# An antibody interface with a muconolactone isomerase domain-containing protein

The target is a muconolactone isomerase domain-containing protein from Bacteroidota.

Target sequence: MNRIAVLITMHFDNSKGNFEELRQKEMAHIMNWKENELLDGFFIKSDKDGAMIIFKNIPLQDVVKKVEALPFYPYMQEVRYLNFDKIF

Starting antibody Fv, numbered sequentially along each chain: VH: QVQLQQSGDDLVKPGASVKLSCKASGYDFTSSYMDWIKQRPGQGLEWIGRINPLIISTYYNEIFKGKATLTVDISSSTAYIQLSSLSSEDSAVYFCARQRPPRPYFEYWGQGTSVTVSS VL: DIQMTQSPASLSASVGETVTITCRTSGDVVGLVAWYQQKQGKSPQLLVYNSDTLADGVPSRFSGSGSVTQYTLKISSLQPEDFGNYYCQHGQQEPWTFGGGTKVEIK

Backbone model:
Amino acid sequence: MNRIAVLITMHFDNSKGNFEELRQKEMAHIMNWKENELLDGFFIKSDKDGAMIIFKNIPLQDVVKKVEALPFYPYMQEVRYLNFDKIF
Amino acid sequence: QVQLQQSGDDLVKPGASVKLSCKASGYDFTSSYMDWIKQRPGQGLEWIGRINPLIISTYYNEIFKGKATLTVDISSSTAYIQLSSLSSEDSAVYFCARQRPPRPYFEYWGQGTSVTVSS
Amino acid sequence: DIQMTQSPASLSASVGETVTITCRTSGDVVGLVAWYQQKQGKSPQLLVYNSDTLADGVPSRFSGSGSVTQYTLKISSLQPEDFGNYYCQHGQQEPWTFGGGTKVEIK
């Protein structure tokens, strides 16, 4: 089964403005994807400077478009897309 | 070194179309967006849109939908903008600019192509 | 869409003076502001990104600051090569919009 992992690093400067509204909108996107069974996992790095999102059942083009639409996208430092075959 | 080389200036008639090119070198063409920016004489800058060569997807500023069409030729590392139904309001300098996603700003710009719509 | 209101539209200053250019945004852009210099007949050049970070090769007499909806470009000790047009730009969400520009002229 094909999976696409999205590896994200980011840095927030809370002195520049209010990230809470953006965070709520970001999580709404993530929850919508989960509710539509598009996710195989969502992990936040323990030091809070990034995340990993695992998509299932959609092609790379659609994953890229979804990630690009995230409110946090312009604050990300690096975004990597990795294709995996799920073994078990 | 990154270079963006744009096609030569054009003089065109009202109602015609024009296709401008931007040839990129010095980086992996599919690793960055190509954005297009318009500047009318004595005016500020307007973002037209961008194309992601990795997945051949476009995003347009609403005011340029139906006016501008962005394409790429990956084999030649060249981005294109086609402007349709030209009028005097389309007379401007058109810049291509490299955007390194996810960063929402433009580090490298082409030299610009001047389009003049004669009437 | 987020609007950028840039002021002043023009200013005159002498070599050695310090000038300040301001952009106000219609919504919180949370530090996603870039500043560009454009000389007559040339393409824009990036000076500052993320409100306060200098682009590579930009002299330290340029500095950016601001937060939320108000952002400032400061040029300390103006040099002859600093005269030209300056634009701010936000990157919070598409469409990207630019300020109306500031012409910095020699006095």

All structures and binding outcomes here are computed predictions, not measurements.

## The CDR3 loops and CDR-H1

What does VH P101L do in CDR-H3? The modelled interaction gets weaker. The proline only grazes target Y73, and the leucine makes equally faint contact with target M76, Q77 and E78. Meanwhile, VH P104 stops packing on target P74, and hydrogen bonds from VH N52 to target E68 and the VL V29 backbone to target Y75 disappear. The starting design remains the parent, the best design so far.

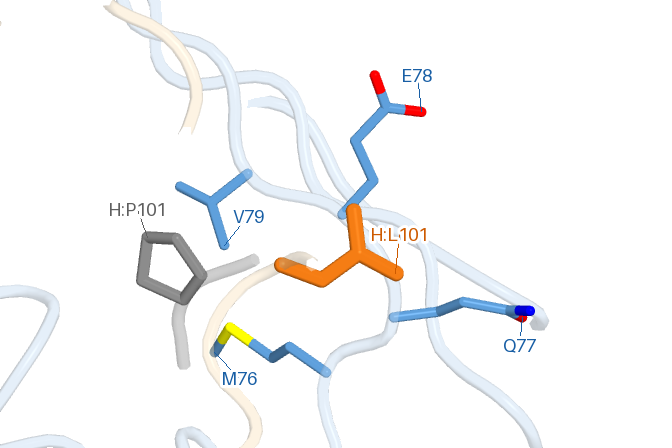
VH P101L near target M76, Q77, E78 and V79, with the old binder laid onto the new pose, the old side chain gray, the new one orange and target residues blue. Throughout, dashed lines are the polar contacts of just the one model drawn; only those that persist from model to model count as bonds in the text.

How do VH R103Q, VL N50Q and VL Q92F fare together? The modelled interaction becomes much weaker, with no reliable pose, so the parent stays. The first two positions only brush target Q77 and K16, respectively, but VL Q92 in CDR-L3 hydrogen-bonds to target Y75. Phenylalanine cannot make that bond, which may contribute.

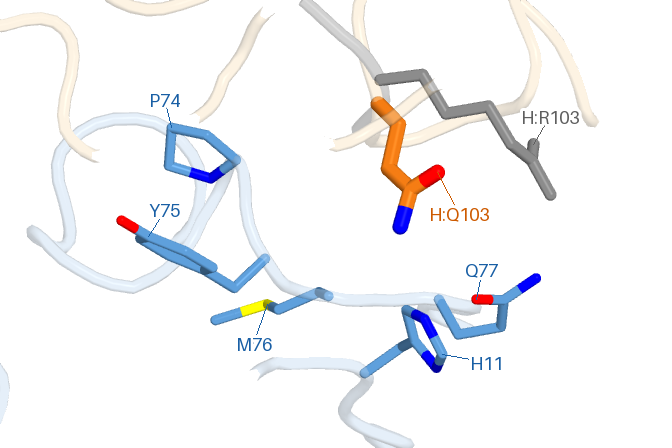
VH R103Q with target H11, P74, Y75, M76 and Q77.

What about VH Y33L in CDR-H1? This substitution alone makes the modelled interaction much weaker and is dropped. The tyrosine hydrogen-bonds to target E68 and Y73. Leucine has neither its reach nor its hydroxyl, which probably explains why the candidate has no dependable pose.

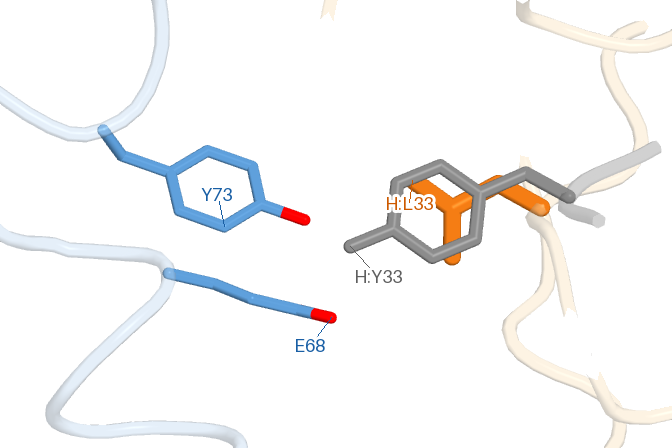
VH Y33L with target E68 and Y73.

## The VL loops and CDR-H2

What happens with VL V29L, G31E and D52W? The modelled interaction weakens, and the parent is kept. VL residue 29 loses its backbone hydrogen bond to target Y75, while residue 31 trades a faint touch on target K16 for faint ones on F19 and Y75. The tryptophan packs on target K16 but cannot replace the aspartate's salt bridge, and VL S51 loses its hydrogen bond to that lysine too. Extra VH packing on target K65 and E78 apparently does not compensate.

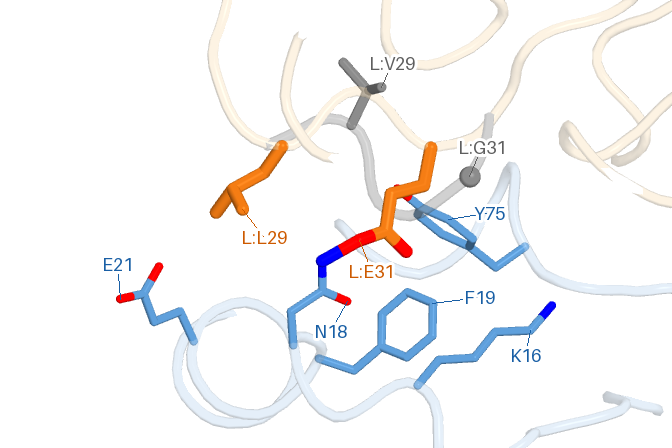
VL G31E and V29L with target K16, N18, F19, E21 and Y75.

How does VH I55H pair with VL Q92Y? The modelled interaction is far weaker, the pose is uncertain, and neither is kept. VH I55 in CDR-H2 packs against helical target residues Q61 and V64, where a polar histidine may fit less well. This is also the second candidate to lose its pose with an aromatic replacing VL Q92, though neither isolates that change.

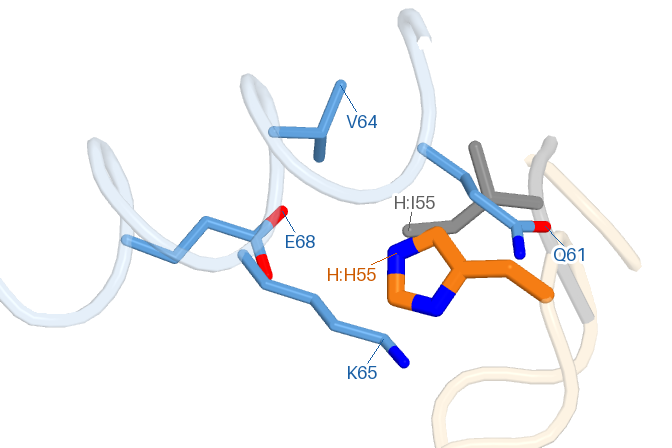
VH I55H with target Q61, V64, K65 and E68.

## CDR-H3 and the loops around it

What if VH P101L comes with VH P102G? The modelled interaction gets stronger, and this candidate becomes the parent. VH L101 now packs on target V79. VH residue 102 gives up proline's packing on target Y73, M76 and Q77 for a backbone hydrogen bond to Y73. VH L54 gains packing on target L60 and Y81, as does VH R103 on Q77, although CDR-L1 loses some contacts. Since the leucine alone did not help, glycine's flexibility probably lets the loop seat it.

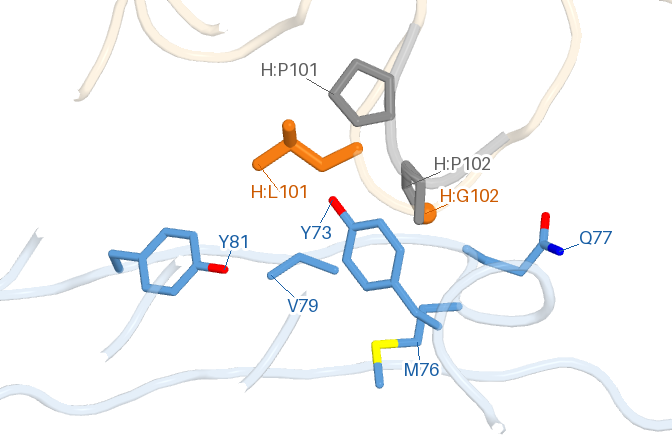
VH P102G and P101L with target Y73, M76, Q77, V79 and Y81.

Where do VH L54R and VL G91E lead? They give a much weaker modelled interaction with no trustworthy pose, and are discarded. Arginine brings charge to the leucine's hydrophobic contact with target L60 and Y81. Glutamate adds charge and bulk where glycine just reaches target P74. Either could be responsible.

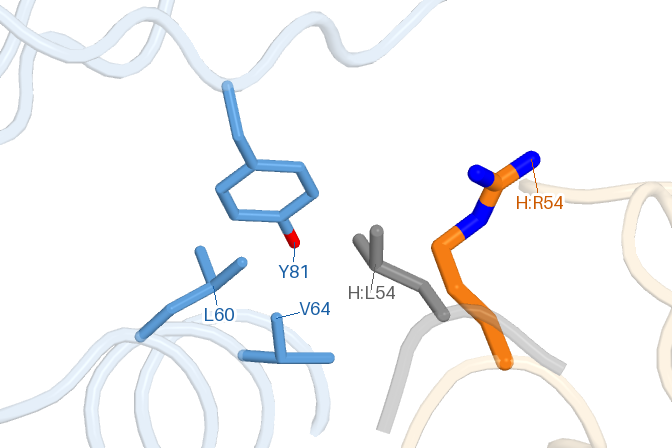
VH L54R with target L60, V64 and Y81.

What does VL G31M change in CDR-L1? It strengthens the modelled interaction and joins the parent. Glycine grazes target K16, and methionine only adds a light touch on F19. Elsewhere, VH G102 gains a backbone-to-backbone hydrogen bond with target M76, and VL D52 no longer sits close to the like-charged target D13. The benefit may therefore be indirect.

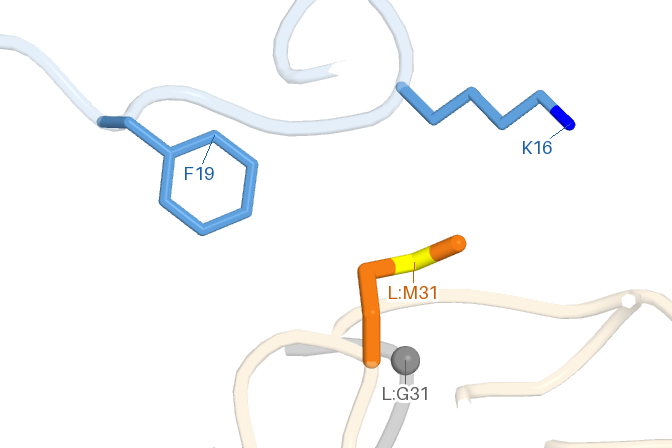
VL G31M with target K16 and F19.

And VL V33L, in the same loop? The modelled interaction is essentially unchanged, so the parent keeps valine. Neither side chain makes steady contact with the target, consistent with a conservative swap outside the contact surface.

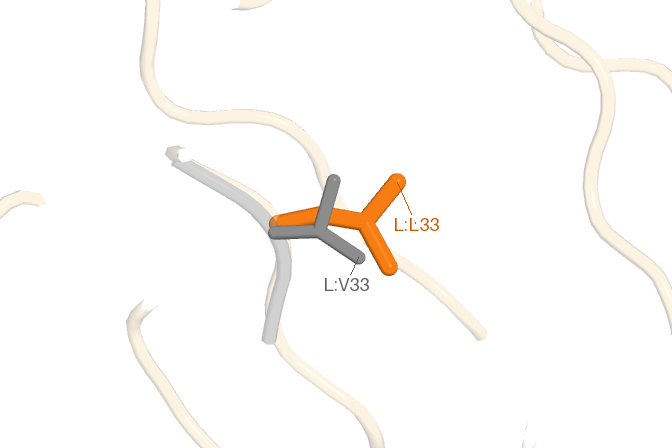
VL V33L, with no target residue close enough to be drawn.

What comes of VH G102P, which restores the original proline? The modelled interaction gets much weaker, and glycine stays. Proline packs on target Y73 and M76 through V79, but the backbone hydrogen bonds to Y73 and M76 vanish. VH Y33 also loses its bond to target Y73, and VH L101 comes off V79 and Y81. Proline is rigid and lacks a backbone NH, so it likely prevents the arrangement glycine allows.

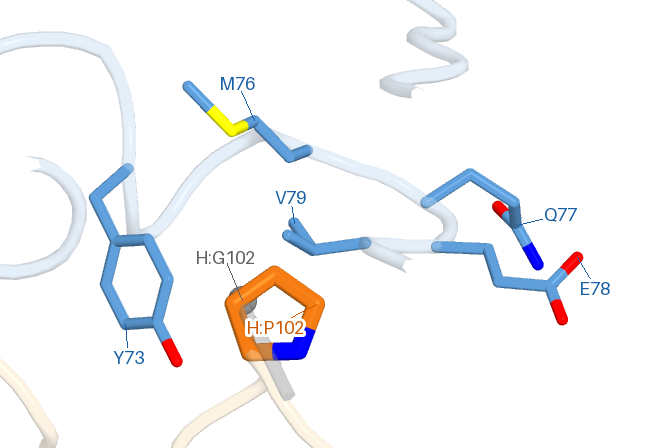
VH G102P with target Y73, M76, Q77, E78 and V79.

## The CDR1 and CDR3 loops of both chains

How do VH S31Q, VL V30A and VL E94L combine? The modelled interaction grows stronger, and all three enter the parent. Where serine had no steady contact, VH Q31 packs on target R80 and hydrogen-bonds to the Y81 backbone. Nearby, VH D28 gains a salt bridge with target R80. VL A30 sheds valine's packing on target F19 and Y75 but keeps the backbone bond to Y75. VL residue 94 has no steady contact either way. The longer glutamine's reach is a plausible explanation, but is not tested alone.

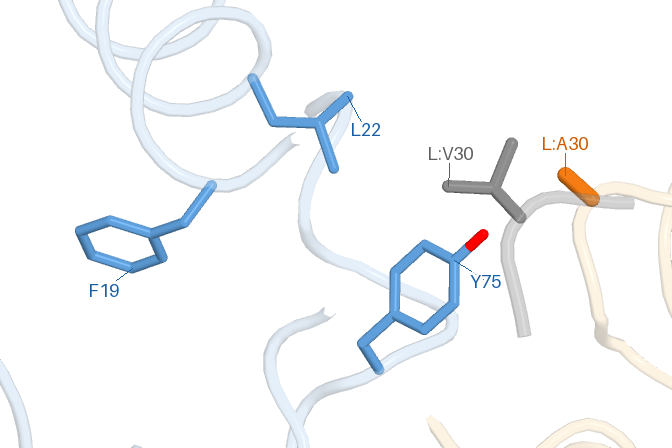
VL V30A with target F19, L22 and Y75.

What follows from VH M34I, VH L101P and VL Q93K? A much weaker modelled interaction results, leaving the parent in place. VH residue 34 and VL residue 93 have no steady target contact before or after. At VH 101, packing shifts from target V79 and Y81 to Y73 and V79. Losing Y81 and stiffening the loop may matter, as may indirect effects of the other substitutions.

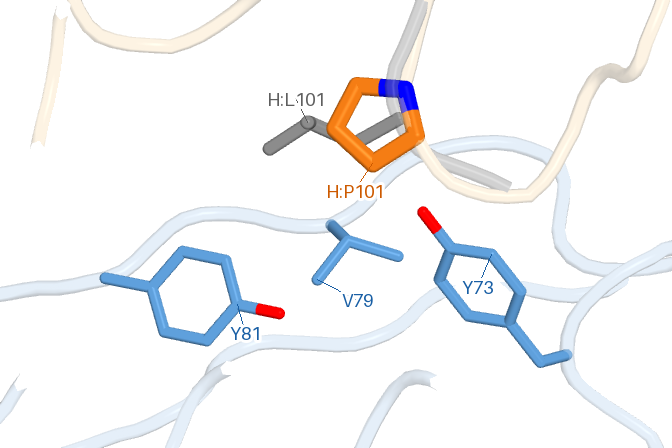
VH L101P with target Y73, V79 and Y81.

How does CDR-H3 respond to VH G102M and P104W? The modelled interaction weakens sharply, no convincing pose emerges, and both are dropped. The glycine bonds to target Y73 through its backbone, and the proline packs on target P74. Two large side chains may crowd this close approach.

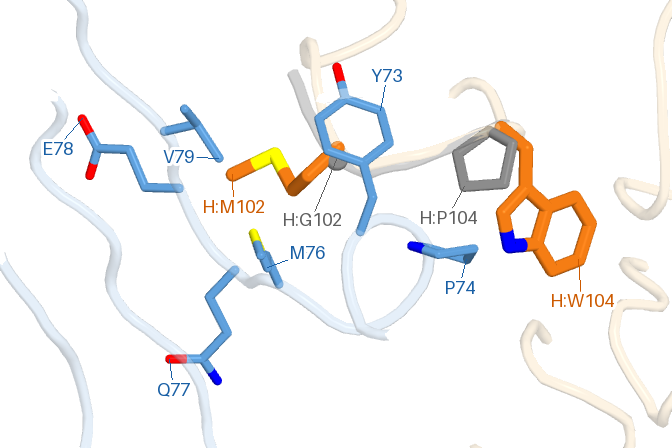
VH G102M and P104W with target Y73, P74, M76, Q77, E78 and V79.

## Contacts around target Y81 and K16

What is the effect of VH L54Y with VL D52E? The modelled interaction gets weaker, so the parent stands. Tyrosine retains leucine's packing on target L60 and Y81 and adds a hydrogen bond to N83. Glutamate retains the salt bridge to target K16 and also packs against it. These contacts do not explain the decline.

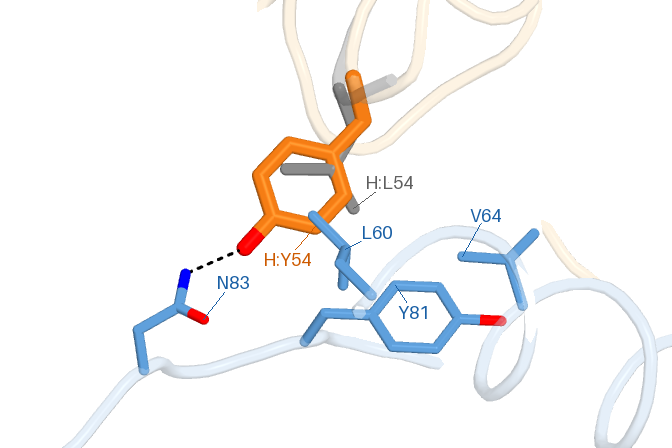
VH L54Y with target L60, V64, Y81 and N83.

What do VH Q31V, VH R103S and VL M31W do? Together they make the modelled interaction far weaker, without a reliable pose, and are not kept. Valine lacks the amide of VH Q31, which bonds to the target Y81 backbone. Serine is probably too short to copy VH R103, which packs on target Q77 and bonds to its backbone. Tryptophan adds bulk where methionine skims target K16. Their separate effects are unknown.

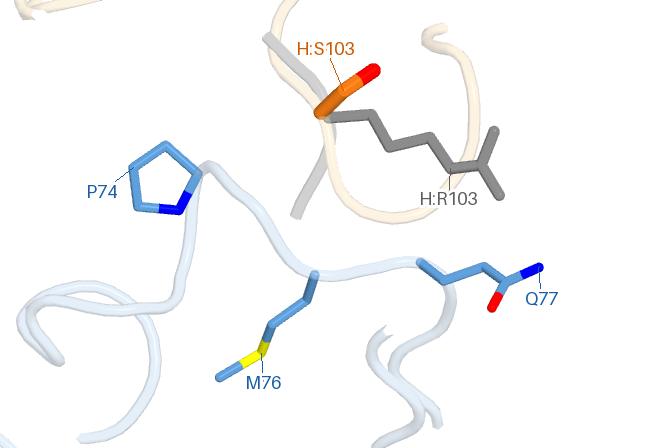
VH R103S with target P74, M76 and Q77, with the variant laid onto the earlier design's pose.

## What the target wants

The best design carries VH S31Q, P101L and P102G with VL V30A, G31M and E94L. Its modelled interaction is much stronger than the starting design's, and its interface is confidently predicted.

Final sequence: VH: QVQLQQSGDDLVKPGASVKLSCKASGYDFTQSYMDWIKQRPGQGLEWIGRINPLIISTYYNEIFKGKATLTVDISSSTAYIQLSSLSSEDSAVYFCARQRLGRPYFEYWGQGTSVTVSS VL: DIQMTQSPASLSASVGETVTITCRTSGDVAMLVAWYQQKQGKSPQLLVYNSDTLADGVPSRFSGSGSVTQYTLKISSLQPEDFGNYYCQHGQQLPWTFGGGTKVEIK

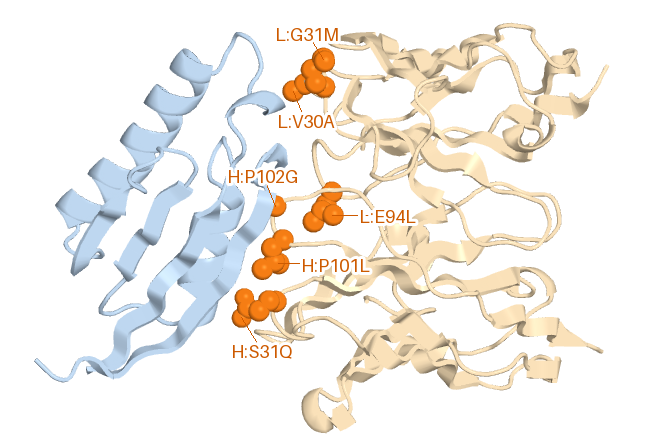
The final complex, with the target pale blue, the binder pale orange and side chains that differ from the start as orange spheres.

The predictions favor a binder centered on target Y73 through Y81. The clearest preferences are tyrosine at VH 33, hydrogen-bonding to target E68 and Y73, and glycine at VH 102, whose backbone meets Y73. With that glycine in place, leucine at VH 101 covers target V79 and Y81.

Around these, the favored design uses compact hydrophobic side chains: VH L54 and I55 against the target helix at L60, Q61 and V64, and VH P104 and VL L32 against P74. Long polar side chains, VH Q31 and R103, reach the backbone of the target's strand, while the VL A30 backbone bonds to target Y75. Aspartates at VH 28 and VL 52 pair with target R80 and K16. Methionine is preferred to glycine at VL 31 despite little direct contact.

The predictions argue most directly against leucine at VH 33 and proline at VH 102 beside VH L101. Evidence from combined substitutions also suggests avoiding bulk at VH 102 and 104, charge at VH 54, aromatics at VL 92, and loss of the acid at VL 52.